Reading a Mixed Greasy and Charged Surface: Single Edits to a Nanobody Against a DUF2442 Domain Protein

The target is a DUF2442 domain-containing protein from Dyadobacter, and the site considered here poses a mixed chemical problem. Its strands present greasy side chains (F24, L30, L32, I34, V40) beside basic ones (R20, K38), while acidic residues (D27, D56, D60) lie on nearby helices. A binder must bury the first group without leaving the charges unanswered. Everything below is computed, structures and binding effects alike; none of these proteins was made or tested in a laboratory.

Target sequence: MIDIADDLDRMILDSGLQIRHFGFARDLDLALFILTNKRVITRSLSSFPDLKKAEDYDLDQYRISEMGIHWPELDVDISLRGLLQEEKVLTK

The binder is a nanobody, numbered sequentially along the chain shown. Its three recognition loops are CDR1, CDR2 and CDR3.

Starting binder sequence: EVQLVESGGGVVQPGGSLRLSCVASRIDFDFYFFAWYRQTPGNQRDWLATILPDDTKYYADSVKGRFTVSRDNAKNTVYLQMNSLRPEDTALYYCRDGVKNYWGQGTLVTVSS

Structure prediction before any mutation:
């Protein structure tokens, strides 16, 4: 389909891939985005300063959408596409 | 709400081994990650090991090479195999889920001669 923006967009649409859960491990400085296909996107929690400085309760107050994950109280939005581009998970 | 139940603690001699279990319920277990901690009286809980949904494992330096974390998704269970136990491993051992951050009630391990 020549109207699809790129292969990553196509793979996301075709697979229905979404974030299933978010988790964090402060002891390891990890932010974990667990996908519906059971893969884990791992980032440094420190790479998200607004998440790192938030209290645990506020980190638990997220909402998941088809486009990504959102913390309304922290004004943080992280796109699934952005995470996948950095990991190259679907392009490989 | 998440429910975690640890078991397998007991009394063991130095150099001995124990296997702890953490059975999780009311969760999407395959998509969760878990960690083991321990606590002695008057101290904060110390992180020991973490296991991810893709079976990636992390260990604290103090237990690396002696403790092994594993999971059995069919049984909704996380394990901590503890070998070469020392008196300083005496503690209350807890599992924790990394998604909703619930704790179990703990299981006591005593290492003494």
């Amino acid at each position: 389909m020549i109207d699809i923006a790129d292969d990553l967009d196509r793979m996301i649409l075709d697979s229905g891939l979404q974030i299933r859960h978010f988790g964090f491990a402060r002891d390891l400085d990890l932010a974990l985005f667990i996908l519906t296909n059971k893969r884990v996107i791992t980032r440094s929690l420190s790479s998200f300063p607004d998440l790192k400085k938030a209290e645990d309760y506020d980190l638990d107050q997220y909402r998941i959408s088809e486009m990504g994950i959102h913390w309304p109280e922290l004004d943080v939005d992280i796109s699934l596409r952005g995470l996948l581009q950095e990991e190259k998970v679907l392009t490989k | 709400e998440v429910q975690l139940v640890e078991s397998g603690g007991g009394v063991v001699q130095p150099g001995g081994s124990l296997r702890l279990s953490c059975v999780a319920s009311r969760i999407d277990f395959d998509f969760y990650f878990f960690a083991w901690y321990r606590q002695t009286p008057g101290n904060q809980r110390d992180w020991l090991a973490t296991i991810l949904p893709d079976d990636t494992k992390y260990y604290a330096d103090s237990v690396k090479g002696r403790f092994t974390v594993s999971r059995d998704n069919a049984k909704n269970t996380v394990y901590l195999q503890m070998n070469s136990l020392r008196p300083e491993d005496t503690a209350l051992y807890y599992c924790r889920d990394g998604v909703k951050n619930y704790w179990g009630q703990g299981t006591l391990v005593t290492v003494s001669s």

In the starting model, CDR1 supplied D28, D30, F31, Y32 and F33, which faced the strands. CDR2 supplied T50, L52, P53 and Y58, and CDR3 supplied R96, G98, V99 and N101. Framework residues Y37 and W47 reached target D27 and L28. This design was the first baseline; each edit was made to the baseline of the moment, and an edit was kept only if it was predicted to improve binding.

The first mutant carried F31Y in CDR1. F31 lay against target R20, H21, I34, T36 and K38. The F31Y mutant was predicted to bind the target about as well as the baseline, which was kept. Y31 held all five contacts and added a side-chain hydrogen bond to the backbone of T36, while binder L52 lost its contact with target L32. Tyrosine probably served because it preserves the aromatic ring.

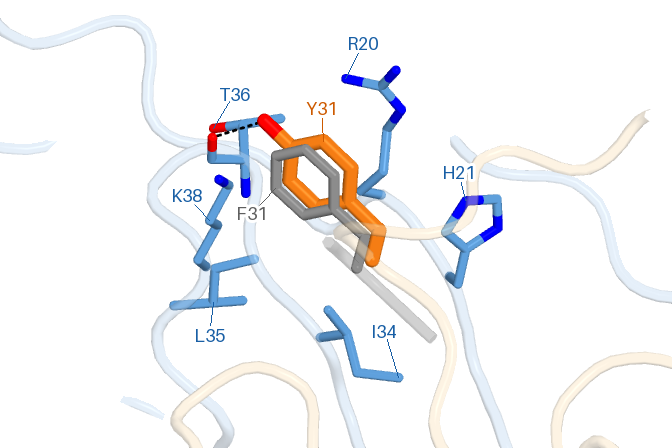
Close-up of F31Y, with the old side chain in gray, the new one in orange and target residues R20, H21, I34, L35, T36 and K38 in blue. Here and below, any dashes link polar atoms that lie close in one sampled model; the discussion ignores those that don't recur across predictions.

The next edit, F31S, put a small polar residue in the same place, where the phenylalanine had covered those five target residues. With F31S applied, binding was predicted to go down, and the baseline stood. S31 made only slight contact with R20, H21 and I34, and the salt bridge between binder R96 and target D56 was also lost. Serine is probably too small to replace the ring's buried surface.

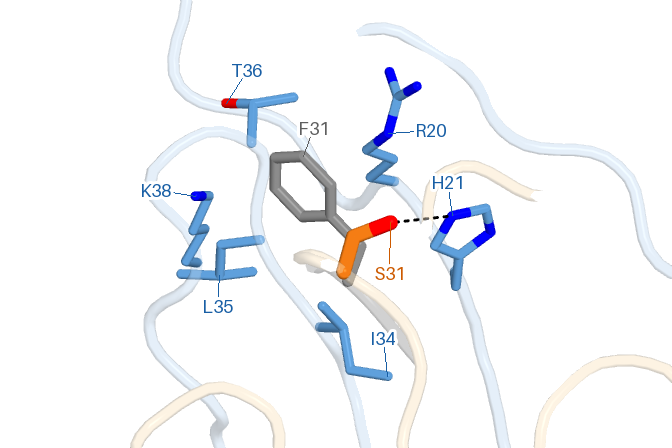
Close-up of F31S, with target residues R20, H21, I34, L35, T36 and K38.

F31K exchanged the same ring, with its five contacts, for a long, positively charged chain. The effect on target engagement was predicted to be a large reduction relative to the baseline, which was retained. The model gave no trustworthy placement of this mutant on the target. A likely reason is repulsion, since target R20 and K38 are also basic.

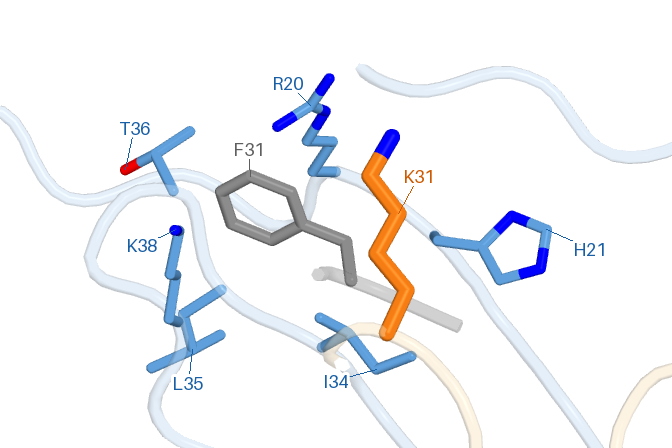
Close-up of F31K, with target residues R20, H21, I34, L35, T36 and K38.

F31V kept the position greasy but replaced the ring with a short branched side chain. In this mutant, recognition of the target was predicted to be much poorer, and the baseline was unchanged. No reliable bound arrangement emerged. Valine is hydrophobic, so greasiness alone was apparently not enough; the missing size and aromaticity may matter.

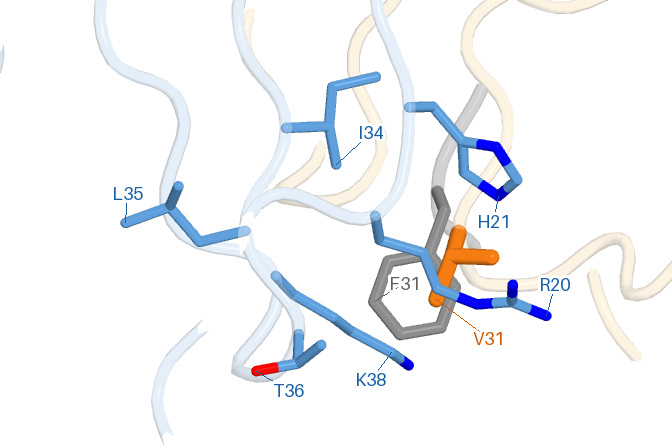
Close-up of F31V, with target residues R20, H21, I34, L35, T36 and K38.

Attention moved to F33, also in CDR1, which sat against target G23, F24, L32 and I34. The edit was F33K. It was predicted to be strongly detrimental to binding, and the baseline stayed in place. The model could not settle on how the mutant would dock. Placing a charge against a largely greasy patch probably carries a heavy cost.

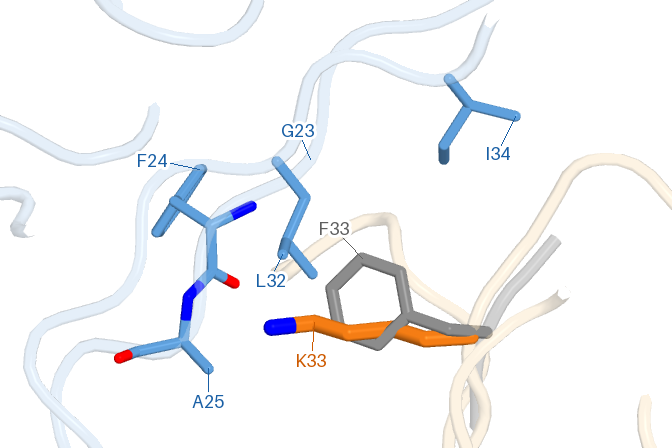
Close-up of F33K, the mutant laid onto the earlier design's pose, with target residues G23, F24, A25, L32 and I34.

D28S altered the start of CDR1, where D28 formed a salt bridge with target R20. The D28S mutant was predicted to bind far less avidly than the baseline, which was not replaced. Its modelled complex was too uncertain to read contacts from. Serine is polar but uncharged, so it cannot form the salt bridge, and that loss is the simplest explanation.

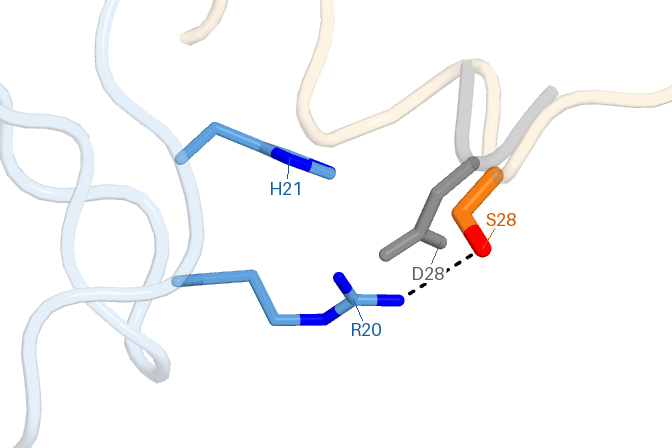
Close-up of D28S, with target residues R20 and H21.

F33N returned to the residue facing G23, F24, L32 and I34, this time with a polar, uncharged side chain. With F33N in place, binding was predicted to fall sharply, and the baseline was kept. Again the model offered no dependable pose. Asparagine probably fits poorly here because it is polar and lacks the ring's greasy surface.

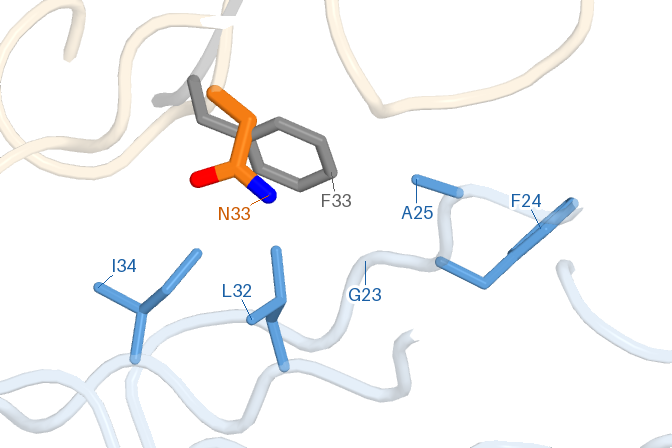
Close-up of F33N, the mutant laid onto the earlier design's pose, with target residues G23, F24, A25, L32 and I34.

F31I tested a larger aliphatic side chain where F31 touched R20, H21, I34, T36 and K38. Target engagement was predicted to be greatly reduced relative to the baseline, which remained. No credible interface was modelled. Isoleucine is bulkier than valine yet still lacks a ring, which again suggests a need for aromaticity.

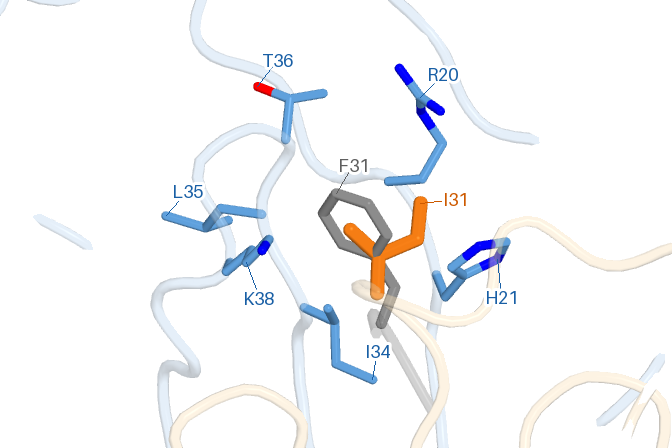
Close-up of F31I, with target residues R20, H21, I34, L35, T36 and K38.

D28V replaced the acid that bridged to target R20 with a hydrophobic residue. Recognition of the target was predicted to be poorer in this mutant, and the baseline was retained. V28 made only marginal contact with R20, and binder L52 no longer touched target L32. Valine has no charge to offer the arginine, which probably explains at least part of the loss.

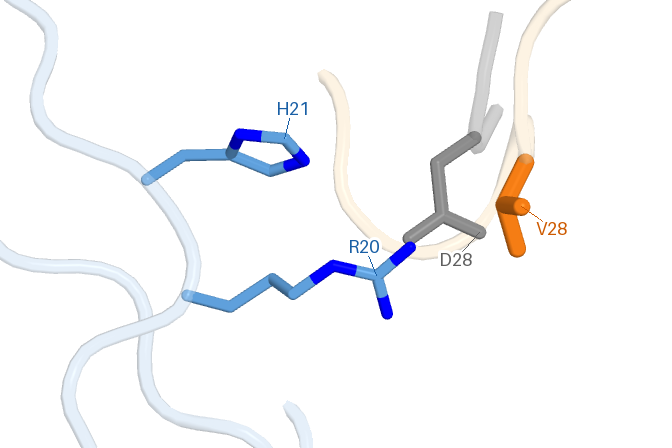
Close-up of D28V, with target residues R20 and H21.

F33D put an acidic side chain where F33 had lain against G23, F24, L32 and I34. This edit was predicted to be severely detrimental to binding, so the baseline did not change. The mutant had no well-defined modelled pose. Like the lysine, the aspartate would bring a charge to a greasy surface, a probable source of the penalty.

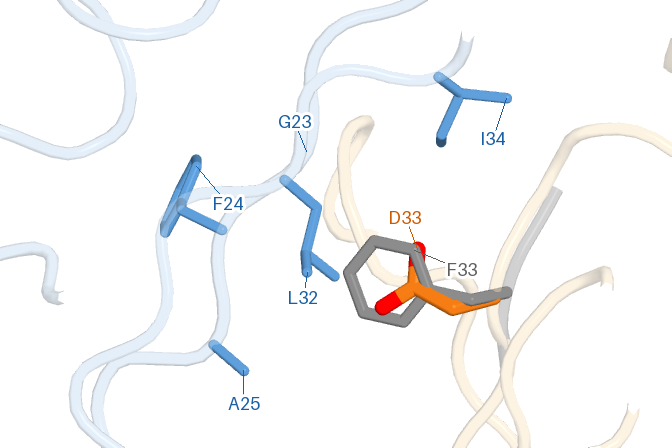
Close-up of F33D, the mutant laid onto the earlier design's pose, with target residues G23, F24, A25, L32 and I34.

V99K moved to CDR3, where V99 rested against target H21. The V99K mutant was predicted to bind much less avidly than the baseline, which was kept. Its placement on the target could not be modelled with confidence. Lysine is longer and charged, and either property may be unwelcome in a spot that held a compact, greasy residue.

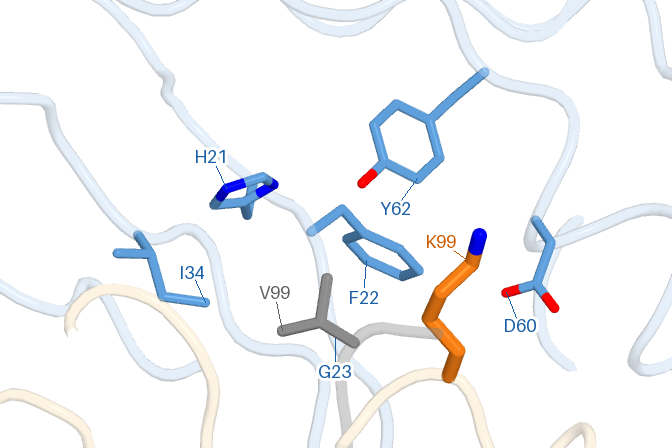
Close-up of V99K, with target residues H21, F22, G23, I34, D60 and Y62.

Y58F, in CDR2, removed only a hydroxyl group from a residue that lay against target L28 and L30. With this edit, binding was predicted to stay flat, and the baseline stood. F58 nevertheless showed no lasting contact with the target, and the L52 contact with L32 disappeared. These losses do not explain the unchanged prediction; perhaps the Y58 contacts contributed little.

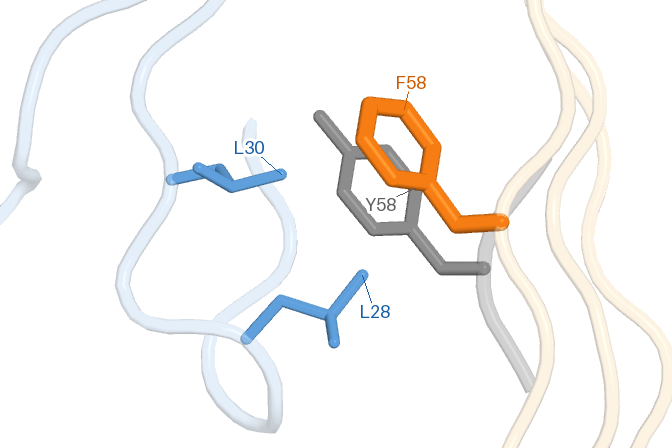
Close-up of Y58F, with target residues L28 and L30.

F31Q placed a longer polar, uncharged side chain where the phenylalanine had met R20, H21, I34, T36 and K38. Its predicted effect on target engagement was a large reduction relative to the baseline, which was retained. The model found no convincing pose. Glutamine has length but no aromatic ring, and that absence probably hurt.

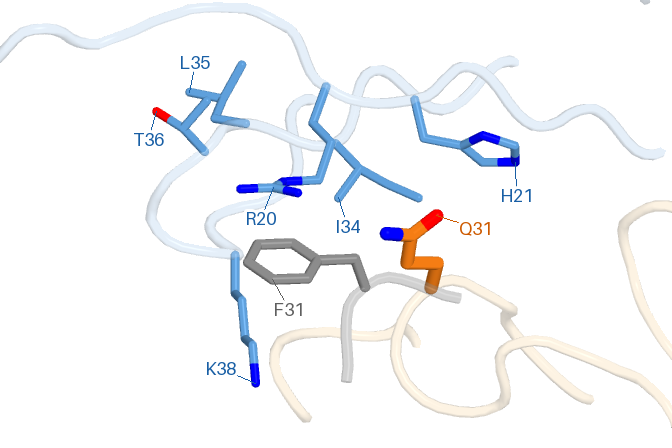
Close-up of F31Q, with target residues R20, H21, I34, L35, T36 and K38.

Y32E changed the CDR1 residue between the two phenylalanines, a tyrosine that lay against target H21. Recognition of the target was predicted to be intact, comparable to the baseline, which was not replaced. E32 made only a faint contact with H21. Binder D28 gained contact with H21, while F31 lost its own and the R96 salt bridge with D56 vanished. The contacts do not clearly account for the even result, though D28 may have compensated in part.

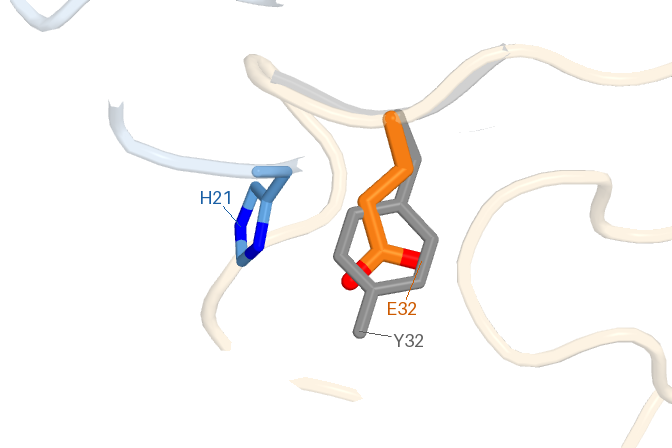
Close-up of Y32E, with target residue H21.

G98A added a single methyl group in CDR3, where the backbone of G98 was hydrogen-bonded to the backbone of target F24. The edit was predicted to be detrimental to binding, and the baseline stayed. A98 kept only weak contact with G23 and F24, without the hydrogen bond. Even this small added bulk may have disturbed a close backbone pairing.

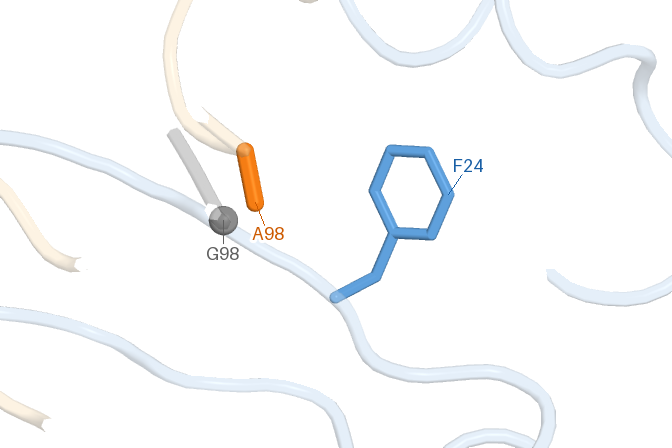
Close-up of G98A, with target residue F24.

N101Q lengthened a CDR3 side chain by one carbon while keeping its amide. N101 had touched target F24 and hydrogen-bonded to D60. The N101Q mutant was predicted to bind more avidly than the baseline and so became the new one. Q101 still touched F24 and now hydrogen-bonded through its side chain to that residue's backbone. Binder K100 formed a salt bridge with D60, and Y37 gained contact with D27. The extra reach probably allowed this rearrangement.

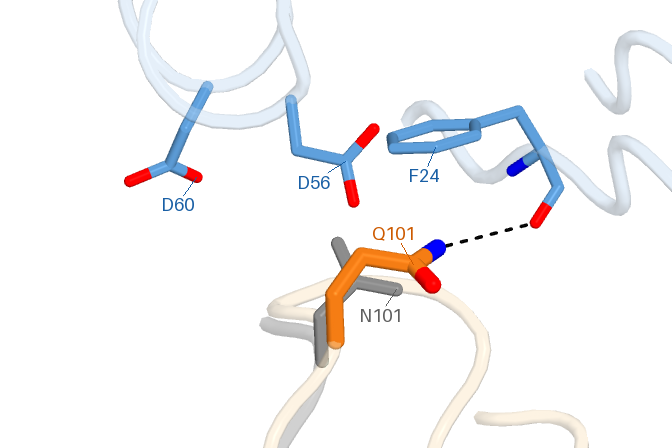
Close-up of N101Q, with target residues F24, D56 and D60.

D28F was made on the N101Q baseline, in which D28 bridged to target R20 and also contacted and hydrogen-bonded to H21. With D28F applied, binding was predicted to drop steeply, and the N101Q design remained the baseline. No confident arrangement of the complex was obtained. An aromatic ring cannot replace the acid's charge beside R20, a likely reason for the failure.

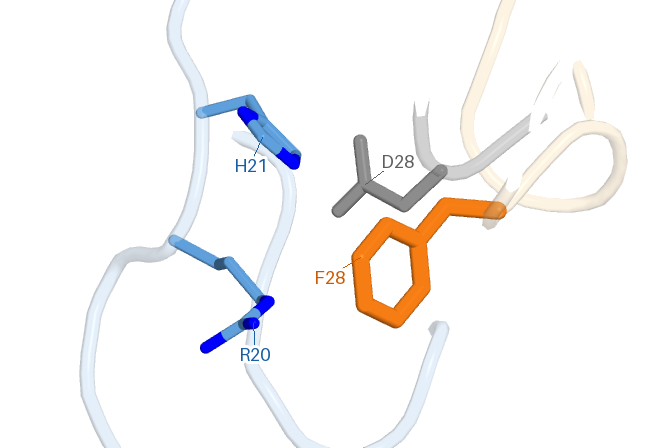
Close-up of D28F, with target residues R20 and H21.

P53L, also made on the N101Q baseline, changed a CDR2 proline that lay against target I34 and V40. Target engagement was predicted to be improved relative to the baseline, and P53L was carried forward. L53 touched the same two residues, so the contacts themselves do not explain the gain. Leucine's larger greasy side chain may simply cover them better.

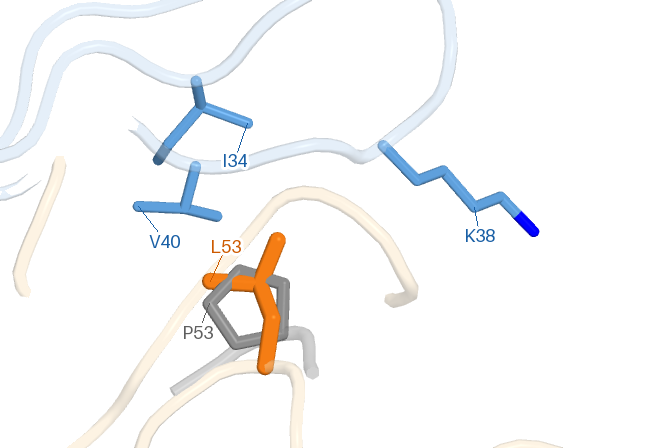
Close-up of P53L, with target residues I34, K38 and V40.

The best design overall was therefore the starting nanobody with N101Q/P53L, predicted to bind far more strongly than the start.

Final binder sequence: EVQLVESGGGVVQPGGSLRLSCVASRIDFDFYFFAWYRQTPGNQRDWLATILLDDTKYYADSVKGRFTVSRDNAKNTVYLQMNSLRPEDTALYYCRDGVKQYWGQGTLVTVSS

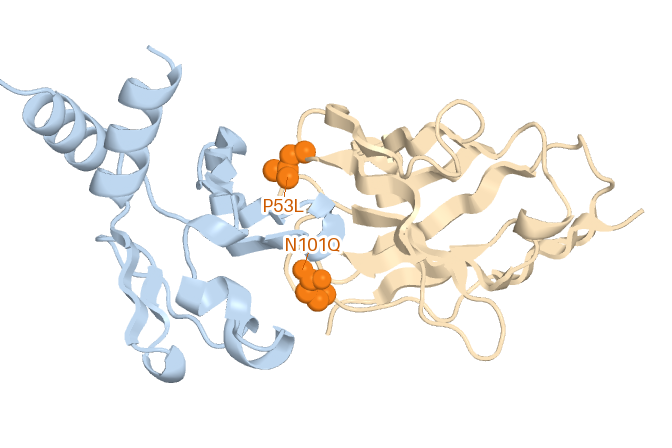
The whole final complex, with the target in pale blue, the binder in pale orange and the side chains that differ from the start as orange spheres.

Taken together, the predictions favor a binder that matches each part of this site in kind. Position 31 wants an aromatic ring: phenylalanine and tyrosine were predicted to be equivalent, while serine, lysine, valine, isoleucine and glutamine all lost binding. Position 33, against F24, L32 and I34, should keep its phenylalanine; lysine, asparagine and aspartate were all predicted to fail badly, though no other greasy residue was tried. Position 28 wants an acid to answer target R20, since serine, valine and phenylalanine all fell short. In CDR3, glycine suits position 98, a lysine at 99 should be avoided, and glutamine is favored over asparagine at 101, perhaps with help from K100 and D60. In CDR2, leucine is favored over proline at 53. Positions 32 and 58 appear more tolerant, but each rests on a single edit. Above all, the predictions advise against putting charged or polar side chains on the greasy strands, or removing the acid that faces the arginine.